# Side-chain preferences at a nanobody interface with a DUF2019 domain

A glutamate projects from a helix of the target, a DUF2019 domain-containing protein from Gammaproteobacteria, and hydrogen-bonds to both side-chain and backbone atoms of a nanobody's CDR2, despite a like charge nearby. The surrounding site mixes charged and aliphatic residues. All structures and binding outcomes described here come from computation rather than measurement.

Target sequence: MAISEGDWNKFKELRKIALERFHLGVLSNAKSVSENEALSPVNRYRTLCRLVMGRDKDIVRIFDGFSRSWALDSLALMVAHDLLTDTELEVLSEGARDAISYAVRQPYEINWVDLPESAP

Starting nanobody sequence: EVQLVESGGGLVQPGGSLTLSCAASGFTDDIIYMAWYRQAPGKKRELVAGVTLEGFTLYMDSVKGRFTISRDNAKNSVYLQMNSLRAEDTAVYYCAADTEKNIQYDYWGQGTLVTVSS

This is the structural model for those sequences.
């Protein structure tokens, strides 16, 4: 689907905002993981590894396809991960907003590892 | 207590200029995004301009080139320089903020009135 030049220019601005939120969200989650004294140091470490590795795959999926042909799909993924507000999306044309309206917001959560310590 | 306090509104002639200021206080989390919204009588509230922690900006088309948003992260303040004002810019202007924990703007000021009239 071809994106209009107006919407393409707004996509570029929105993408920068979403990417900043993505990085700050990862850093916020990493802080929470590190500070969770209810989990052993090893389970905090395992959770942190899971967090960073998972988000590194997502950053590629959401942001790496920087092209006019992928822009609407990328916007939908940004909305699905709760990286852009509805009012920010109002800078887009009605056609672009309709095209991405199928996205359902699922904000990131921490997937805690809580395994017993293994015996050697 | 979380507060956003706007100032700088007033009456101005078409073609004139105003600077709006918003000071944020009482936040325990970093403020990621600060924005100005406006609401004219009988219309819905709309985003005018926004700015992120790193300084990335977003403008509605009708104000781009006339309005400039900026922030001072050390003071938790955001500013809106409004130039070449038009009658259709008449509205109550609201400051809004967002944090890392919530990207839906939960924090709003009480608003400052801007009237553009000859």
């Amino acid at each position: 689907m071809a994106i209009s030049e107006g919407d393409w220019n707004k996509f570029k601005e929105l993408r920068k905002i979403a990417l900043e939120r993505f990085h700050l969200g990862v850093l916020s989650n990493a802080k929470s993981v590190s500070e969770n004294e209810a989990l052993s140091p090893v389970n905090r470490y395992r959770t942190l590894c899971r967090l960073v590795m998972g988000r590194d795959k997502d950053i590629v999926r959401i942001f790496d396809g920087f092209s006019r042909s992928w822009a609407l799909d990328s916007l939908a993924l940004m909305v699905a991960h709760d990286l852009l507000t509805d009012t920010e999306l109002e800078v887009l044309s009605e056609g672009a907003r309709d095209a991405i309206s199928y996205a359902v917001r699922q904000p990131y959560e921490i997937n805690w590892v809580d395994l017993p310590e293994s015996a050697p | 207590e979380v507060q956003l306090v706007e100032s700088g509104g007033g009456l101005v002639q078409p073609g004139g200029s105003l600077t709006l200021s918003c000071a944020a206080s009482g936040f325990t989390d970093d403020i990621i995004y600060m924005a100005w919204y406006r609401q004219a009588p009988g219309k819905k509230r709309e985003l005018v301009a926004g700015v992120t922690l790193e300084g990335f900006t977003l403008y509605m088309d009708s104000v781009k080139g006339r309005f400039t948003i900026s922030r001072d992260n050390a003071k938790n303040s955001v500013y809106l320089q409004m130039n070449s004002l038009r009658a259709e810019d008449t509205a109550v202007y609201y400051c809004a903020a967002d944090t890392e924990k919530n990207i839906q703007y939960d924090y709003w000021g009480q608003g400052t009135l801007v009237t553009v009239s000859s």

Residues are numbered sequentially along each chain, not by an antibody scheme. Each mutant is built on the running best and compared with it.

## CDR1 and CDR2 around target E20 and R21

The first mutant is Y33R+E54T. Binder Y33, in CDR1, grazes target I17 and R21, while E54, in CDR2, hydrogen-bonds through its backbone to target E20 and holds its own negative charge close by. The pair ranks worse, and the nanobody cannot be placed reliably. Arginine may be repelled by target R21, but the two effects cannot be separated.

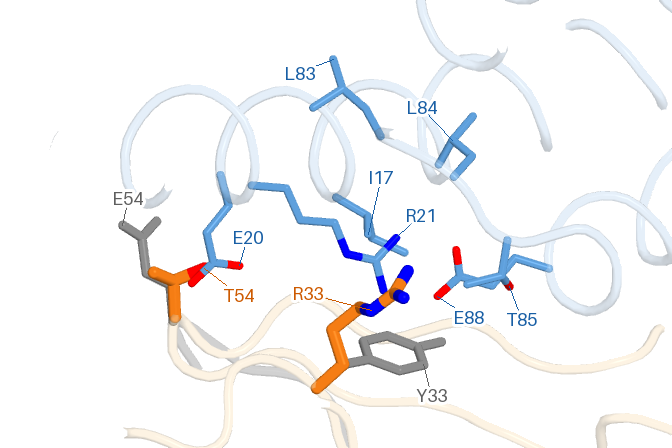
Y33R+E54T is overlaid on the earlier pose near target I17, E20 and R21, with old side chains gray, new ones orange and target residues blue. Throughout, dashed lines are the polar contacts of just the one model drawn; the discussion ignores those that don't recur across predictions.

## CDR3 and neighboring CDR1

E100V replaces a CDR3 glutamate that hydrogen-bonds to target S28. The mutant is predicted to bind far better and becomes the running best. Valine lies against target L24, G25 and S28, although binder Y105 loses its contacts with target T85 and E88. A compact nonpolar group probably suits this patch better than a carboxylate, which is costly to strip of water.

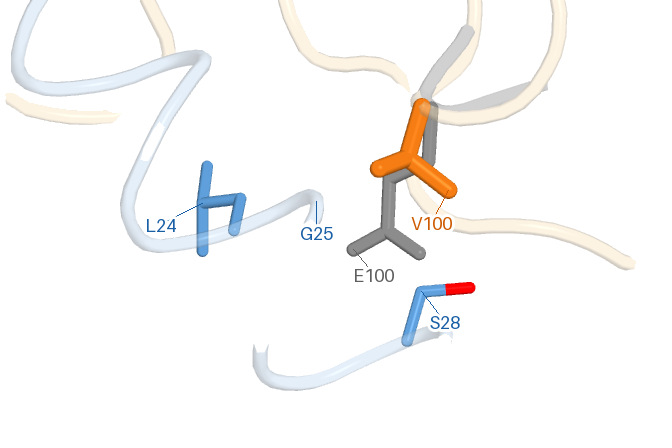
E100V is shown beside target L24, G25 and S28.

In this background, binder Y33 rests against target E88 and hydrogen-bonds to it. Removing its hydroxyl with Y33F leaves predicted binding about the same, so tyrosine stays. Phenylalanine meets target I17 instead, and binder Y105 regains target T85 and E88, which may offset the lost bond.

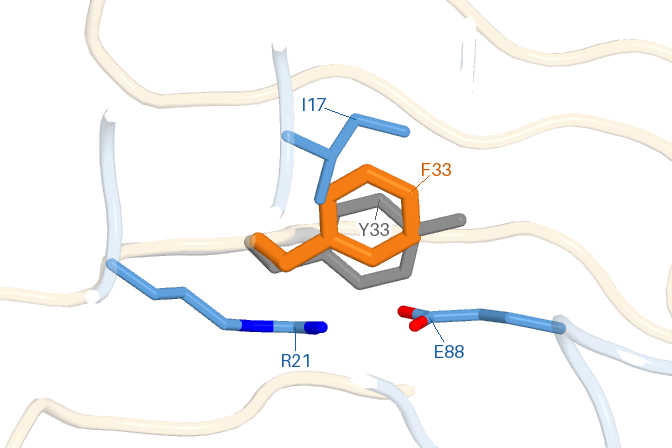
Y33F is shown with target I17, R21 and E88.

I103M exchanges a CDR3 isoleucine in contact with target R21 for a longer, unbranched residue. The substitution is expected to reduce affinity. Methionine also touches R21, so the contacts do not explain the difference, though a flexible chain may cost more to hold still.

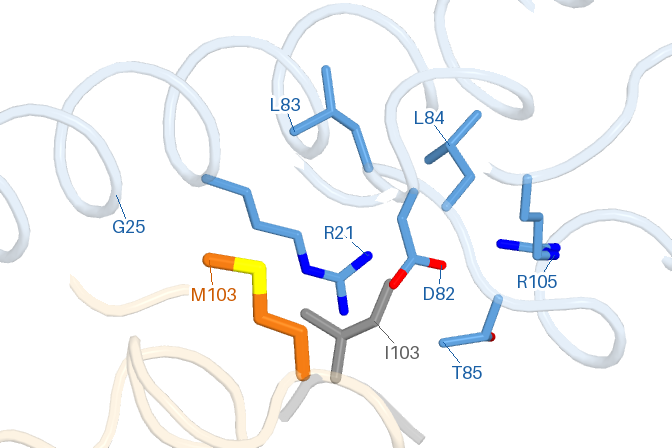
I103M appears among target R21, D82, L83 and L84.

## The hydrophobic side chains of CDR2 and CDR3

Binder F56, in CDR2, leans on target K16, and F56D trades its ring for a carboxylate. This mutant ranks far worse and yields no dependable model of the complex. Although aspartate might pair with the lysine, target E20 is also near, and repulsion may compound the loss of packing.

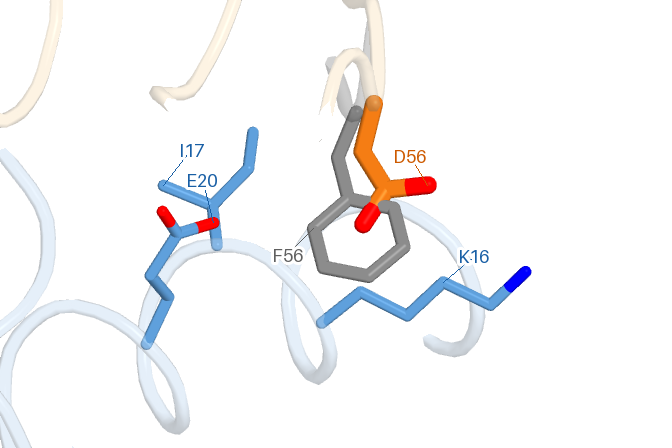
F56D is shown with target K16, I17 and E20.

L58Y puts an aromatic ring where a CDR2 leucine nestles among target L14, I17, E88 and V91. It is predicted to weaken binding greatly, and the binding mode becomes uncertain. This mostly aliphatic pocket probably has too little room for tyrosine.

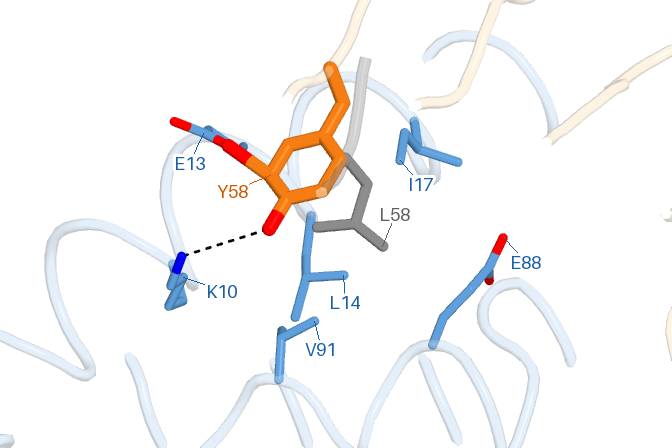
Target L14, I17, E88 and V91 surround the site of L58Y.

Back in CDR3, I103W enlarges the isoleucine that lies against target R21. The mutant is predicted to bind worse. Tryptophan keeps that contact, reaches target D82 and hydrogen-bonds to its backbone, while binder Y105 recovers target T85 and E88. These gains do not account for the outcome, but together with methionine the result suggests a preference for a compact, branched residue.

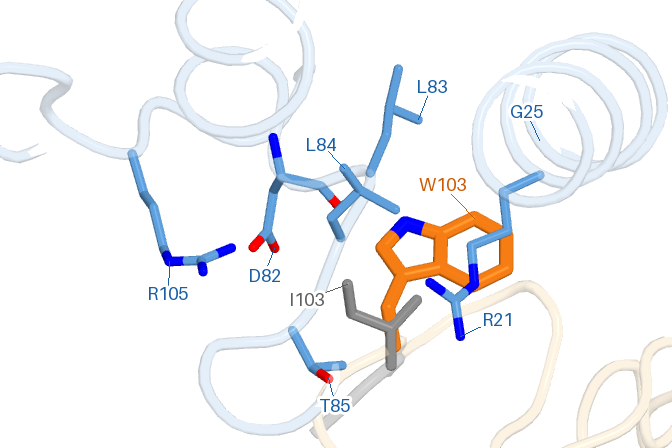
I103W is shown near target R21 and D82.

L58F places a ring with no hydroxyl at the leucine that contacts target L14, I17, E88 and V91. A large reduction in affinity is expected, and no trustworthy pose emerges. Since phenylalanine fares like tyrosine, the likely obstacle is the bulk and flat shape of the ring.

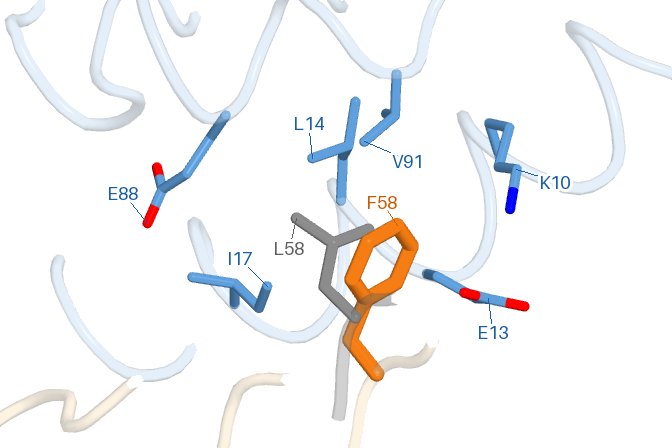
L58F appears with target L14, I17, E88 and V91.

## Facing target K16, E20 and R21

E54W removes the binder charge beside target E20, which E54 both touches and bonds to through its backbone. The mutant ranks worse. Tryptophan preserves the bond and the packing, so the contacts offer no clear cause. Relieving an apparent repulsion need not help when the replacement differs so much in size and polarity.

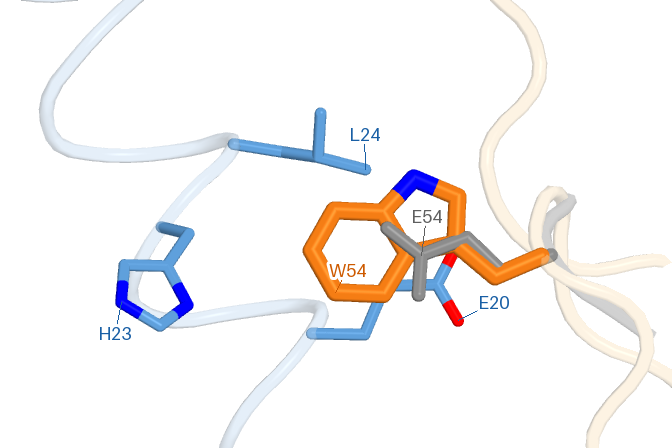
E54W is shown beside target E20, H23 and L24.

Binder D98, in CDR3, forms a salt bridge with target R21, and D98Y makes it neutral and aromatic. The substitution is expected to enhance affinity and joins E100V in the running best. Tyrosine only brushes target T85, but binder Y33 now settles against target R21. The salt bridge may have repaid less than the cost of partly burying the aspartate.

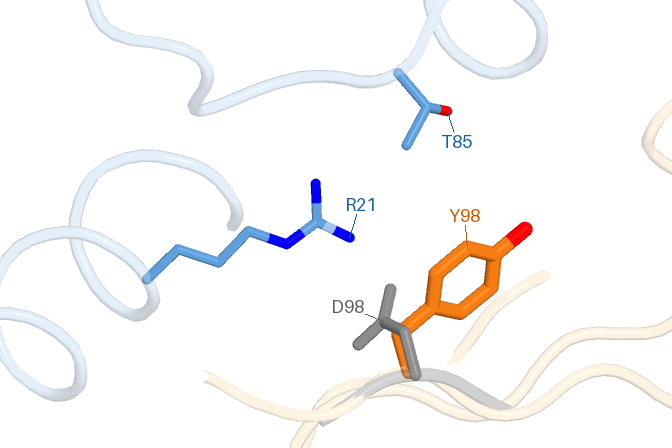
D98Y is shown with target R21 and T85.

F56G deletes the binder side chain that covers target K16. It is predicted to weaken binding. Glycine makes no lasting contact with the target, and the lost packing, perhaps with a looser CDR2 backbone, plausibly explains the decline.

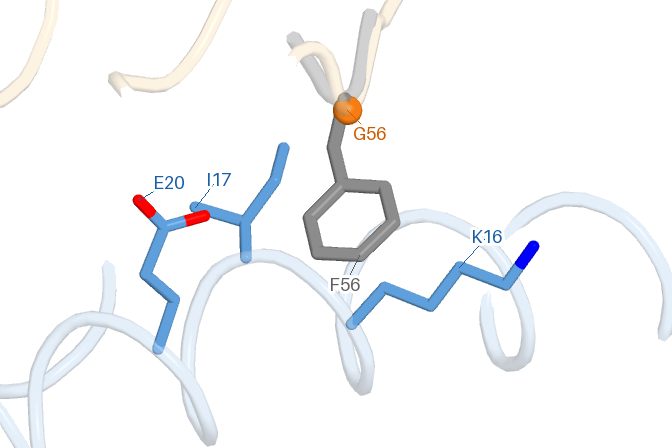
The site of F56G is shown near target K16, I17 and E20.

## The surface between target E20 and E88

Y33F+Y98I changes both the binder tyrosine that touches target R21 and hydrogen-bonds to target E88, and the one that skims target T85. The pair ranks better and becomes the running best. F33 lies against target E88, and I98 lightly touches target R21 and E88. Binder I32 gains contact with target R21, while binder L58 loses target E13. A more nonpolar surface may fit the aliphatic stems of these charged residues. Y33F alone changes little, but that comparison has aspartate at 98, so neither substitution can take sole credit.

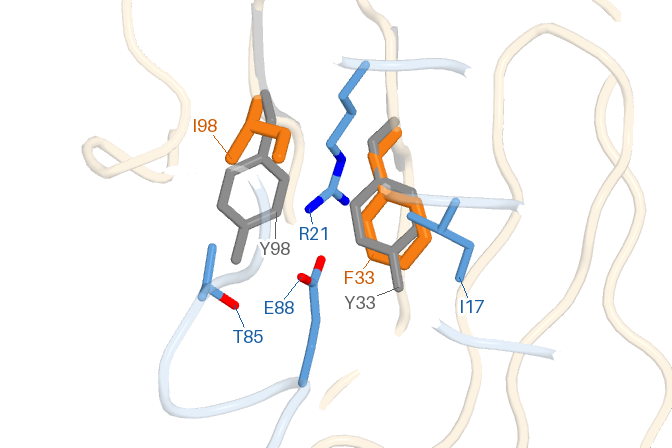
Y33F+Y98I appears with target I17, R21, T85 and E88.

T52N+L58D alters two CDR2 residues: T52, which contacts target I17 and hydrogen-bonds to target E20, and L58, seated among target L14, I17, E88 and V91. The mutant is predicted to bind far worse, with no well-defined placement. A carboxylate in a nonpolar pocket beside E88 is a plausible cause, although asparagine may contribute.

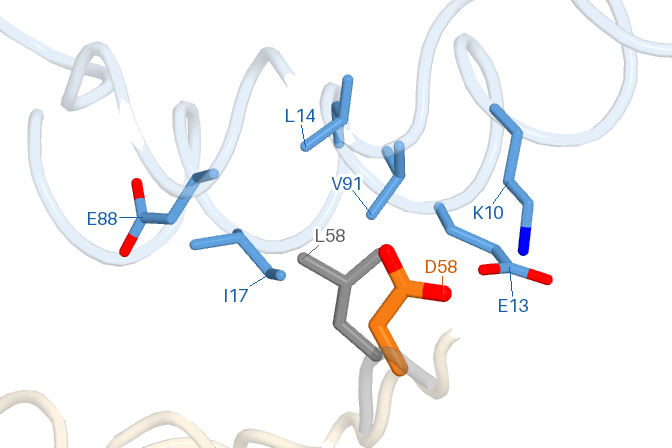
L58D is overlaid on the earlier pose among target L14, I17, E88 and V91.

F33K introduces a positive charge where the binder's ring meets target E88. The expected effect is reduced affinity. Lysine forms a salt bridge with E88, and binder F56 reaches target E20, but binder L47 and T52 lose their packing against target E88 and E20, respectively. The ion pair apparently does not compensate for the ring and the disturbed packing.

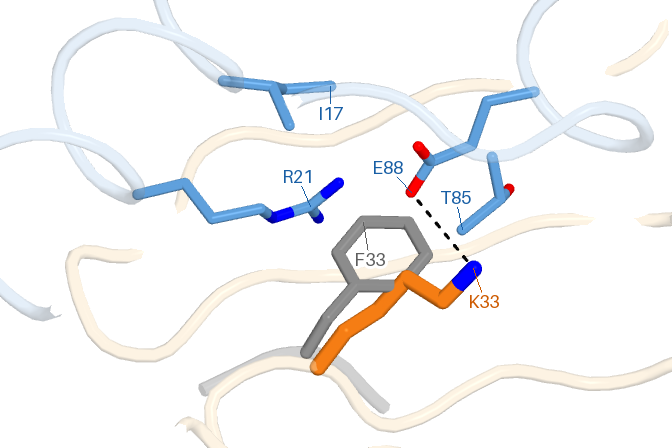
F33K is shown with target R21, T85 and E88.

In I32L+I98N, the CDR1 isoleucine being replaced rests on target R21 and L24, while the CDR3 isoleucine just reaches target R21 and E88. This combination ranks worse. L32 retains only target L24, and N98 grazes target R21. Binder L53 loses target L24, although binder I103 gains target R21 and T85. Either altered branching at 32 or renewed polarity at 98 could be responsible.

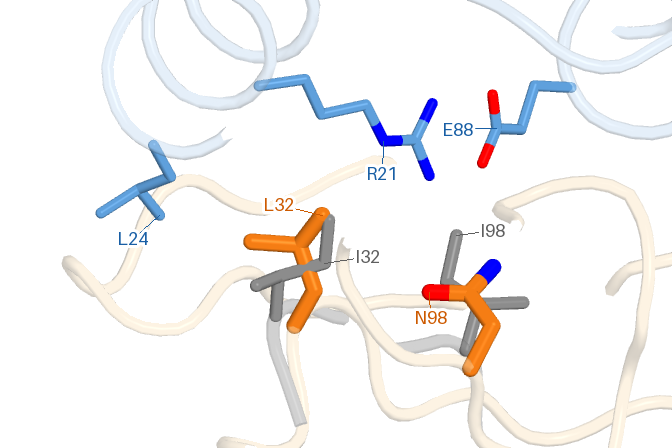
I32L+I98N appears beside target R21, L24 and E88.

## CDR2 along the helix from target K10 to L24

F56N replaces the binder ring lying on target K16 with a neutral amide. Predicted affinity is essentially unchanged, and phenylalanine is retained. Asparagine still contacts K16 and adds a hydrogen bond to target E20. Read alongside glycine and aspartate, this suggests that the position needs a side chain that reaches the helix without a negative charge.

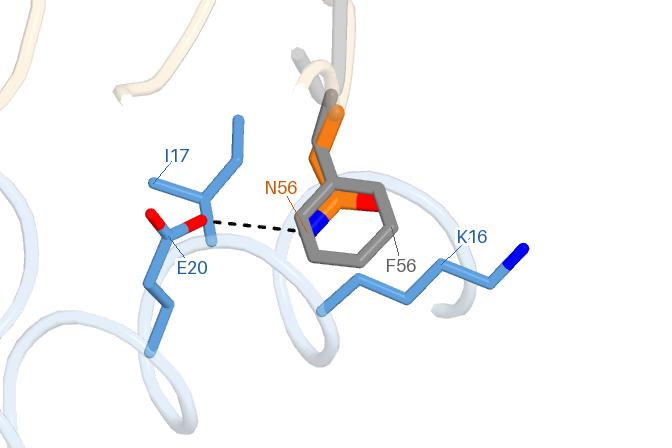
F56N is shown with target K16, I17 and E20.

Binder T52 fits against target I17 and E20 and hydrogen-bonds to the latter. T52L is predicted to weaken binding sharply, leaving the complex without a credible pose. Leucine lacks the hydroxyl and is larger, so it probably both removes the bond and crowds the helix.

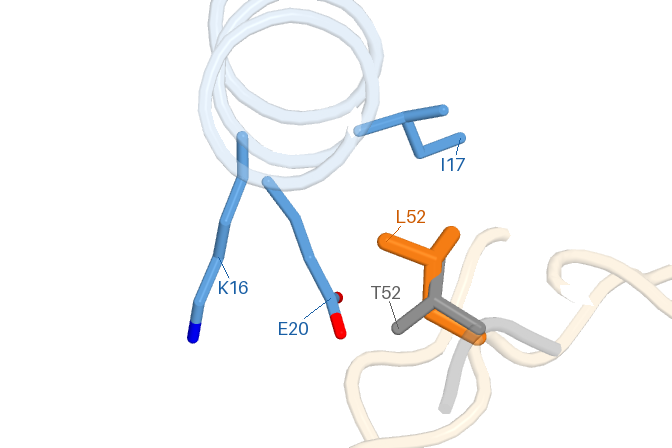
T52L appears near target K16, I17 and E20.

L53R changes a binder leucine that touches target L24 and bonds to target E20 through its backbone. The mutant ranks about the same and is not carried forward. Arginine keeps the backbone bond but gives up L24. Binder F33 gains target I17 and R21, and binder I103 shifts from target D82 to R21, while binder K101 and Q104 lose hydrogen bonds to target S28 and D82, respectively. These changes may roughly cancel.

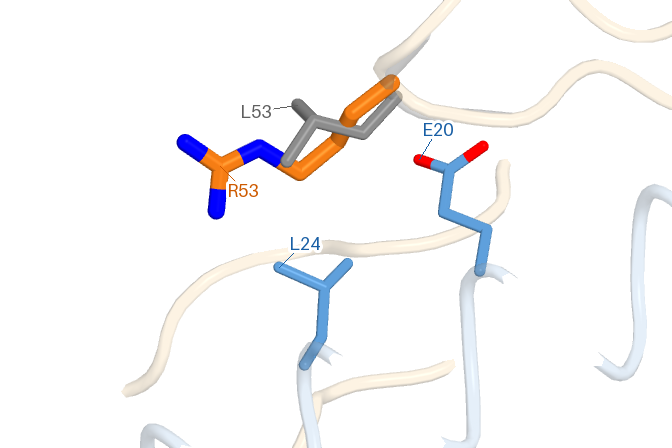
L53R is shown beside target E20 and L24.

Y59F removes the hydroxyl from a binder tyrosine whose backbone hydrogen-bonds to target K10. Little change in affinity is expected, and the running best stands. The bond persists with phenylalanine, which probably explains why the hydroxyl is dispensable.

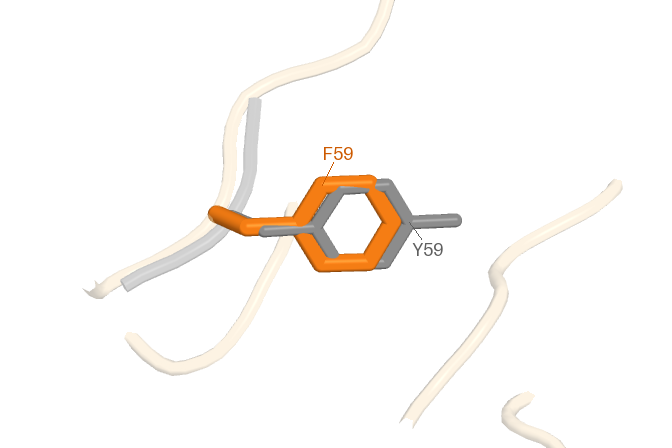
Y59F is shown with no target residue near enough to draw.

## The interface as a whole

The best design overall carries Y33F+D98I+E100V. It ranks far better than the starting nanobody, and its interface is modelled with confidence.

Final nanobody sequence: EVQLVESGGGLVQPGGSLTLSCAASGFTDDIIFMAWYRQAPGKKRELVAGVTLEGFTLYMDSVKGRFTISRDNAKNSVYLQMNSLRAEDTAVYYCAAITVKNIQYDYWGQGTLVTVSS

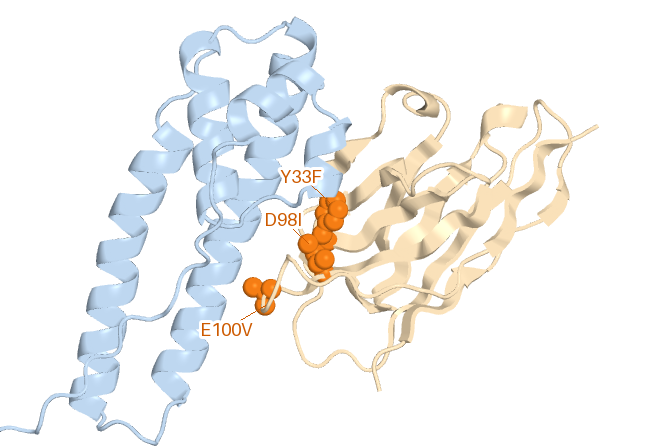
The whole final complex shows the target in pale blue and the binder in pale orange, with side chains that differ from the start as orange spheres.

The predictions favor a closely fitted CDR2, with leucine at binder position 58 among target L14, I17 and V91, and a small hydrogen-bonding threonine at 52 beside target E20. Position 56 accepts phenylalanine or asparagine against target K16. Positions 53, 54 and 59 bond through their backbones, and while 53 tolerates arginine and 59 phenylalanine, glutamate is preferred to tryptophan at 54. The framework contacts remain untested.

In CDR1 and CDR3, the predictions favor mainly nonpolar side chains: valine at binder position 100 against target L24, an aromatic ring at 33, and isoleucine at 103. Isoleucine also appears suitable at 32 and 98, though that evidence comes from paired substitutions. They disfavor rings at 58, leucine at 52, aspartate or glycine at 56, longer or bulkier residues at 103, and the charged residues examined at 33, 98 and 100, even where a salt bridge can form.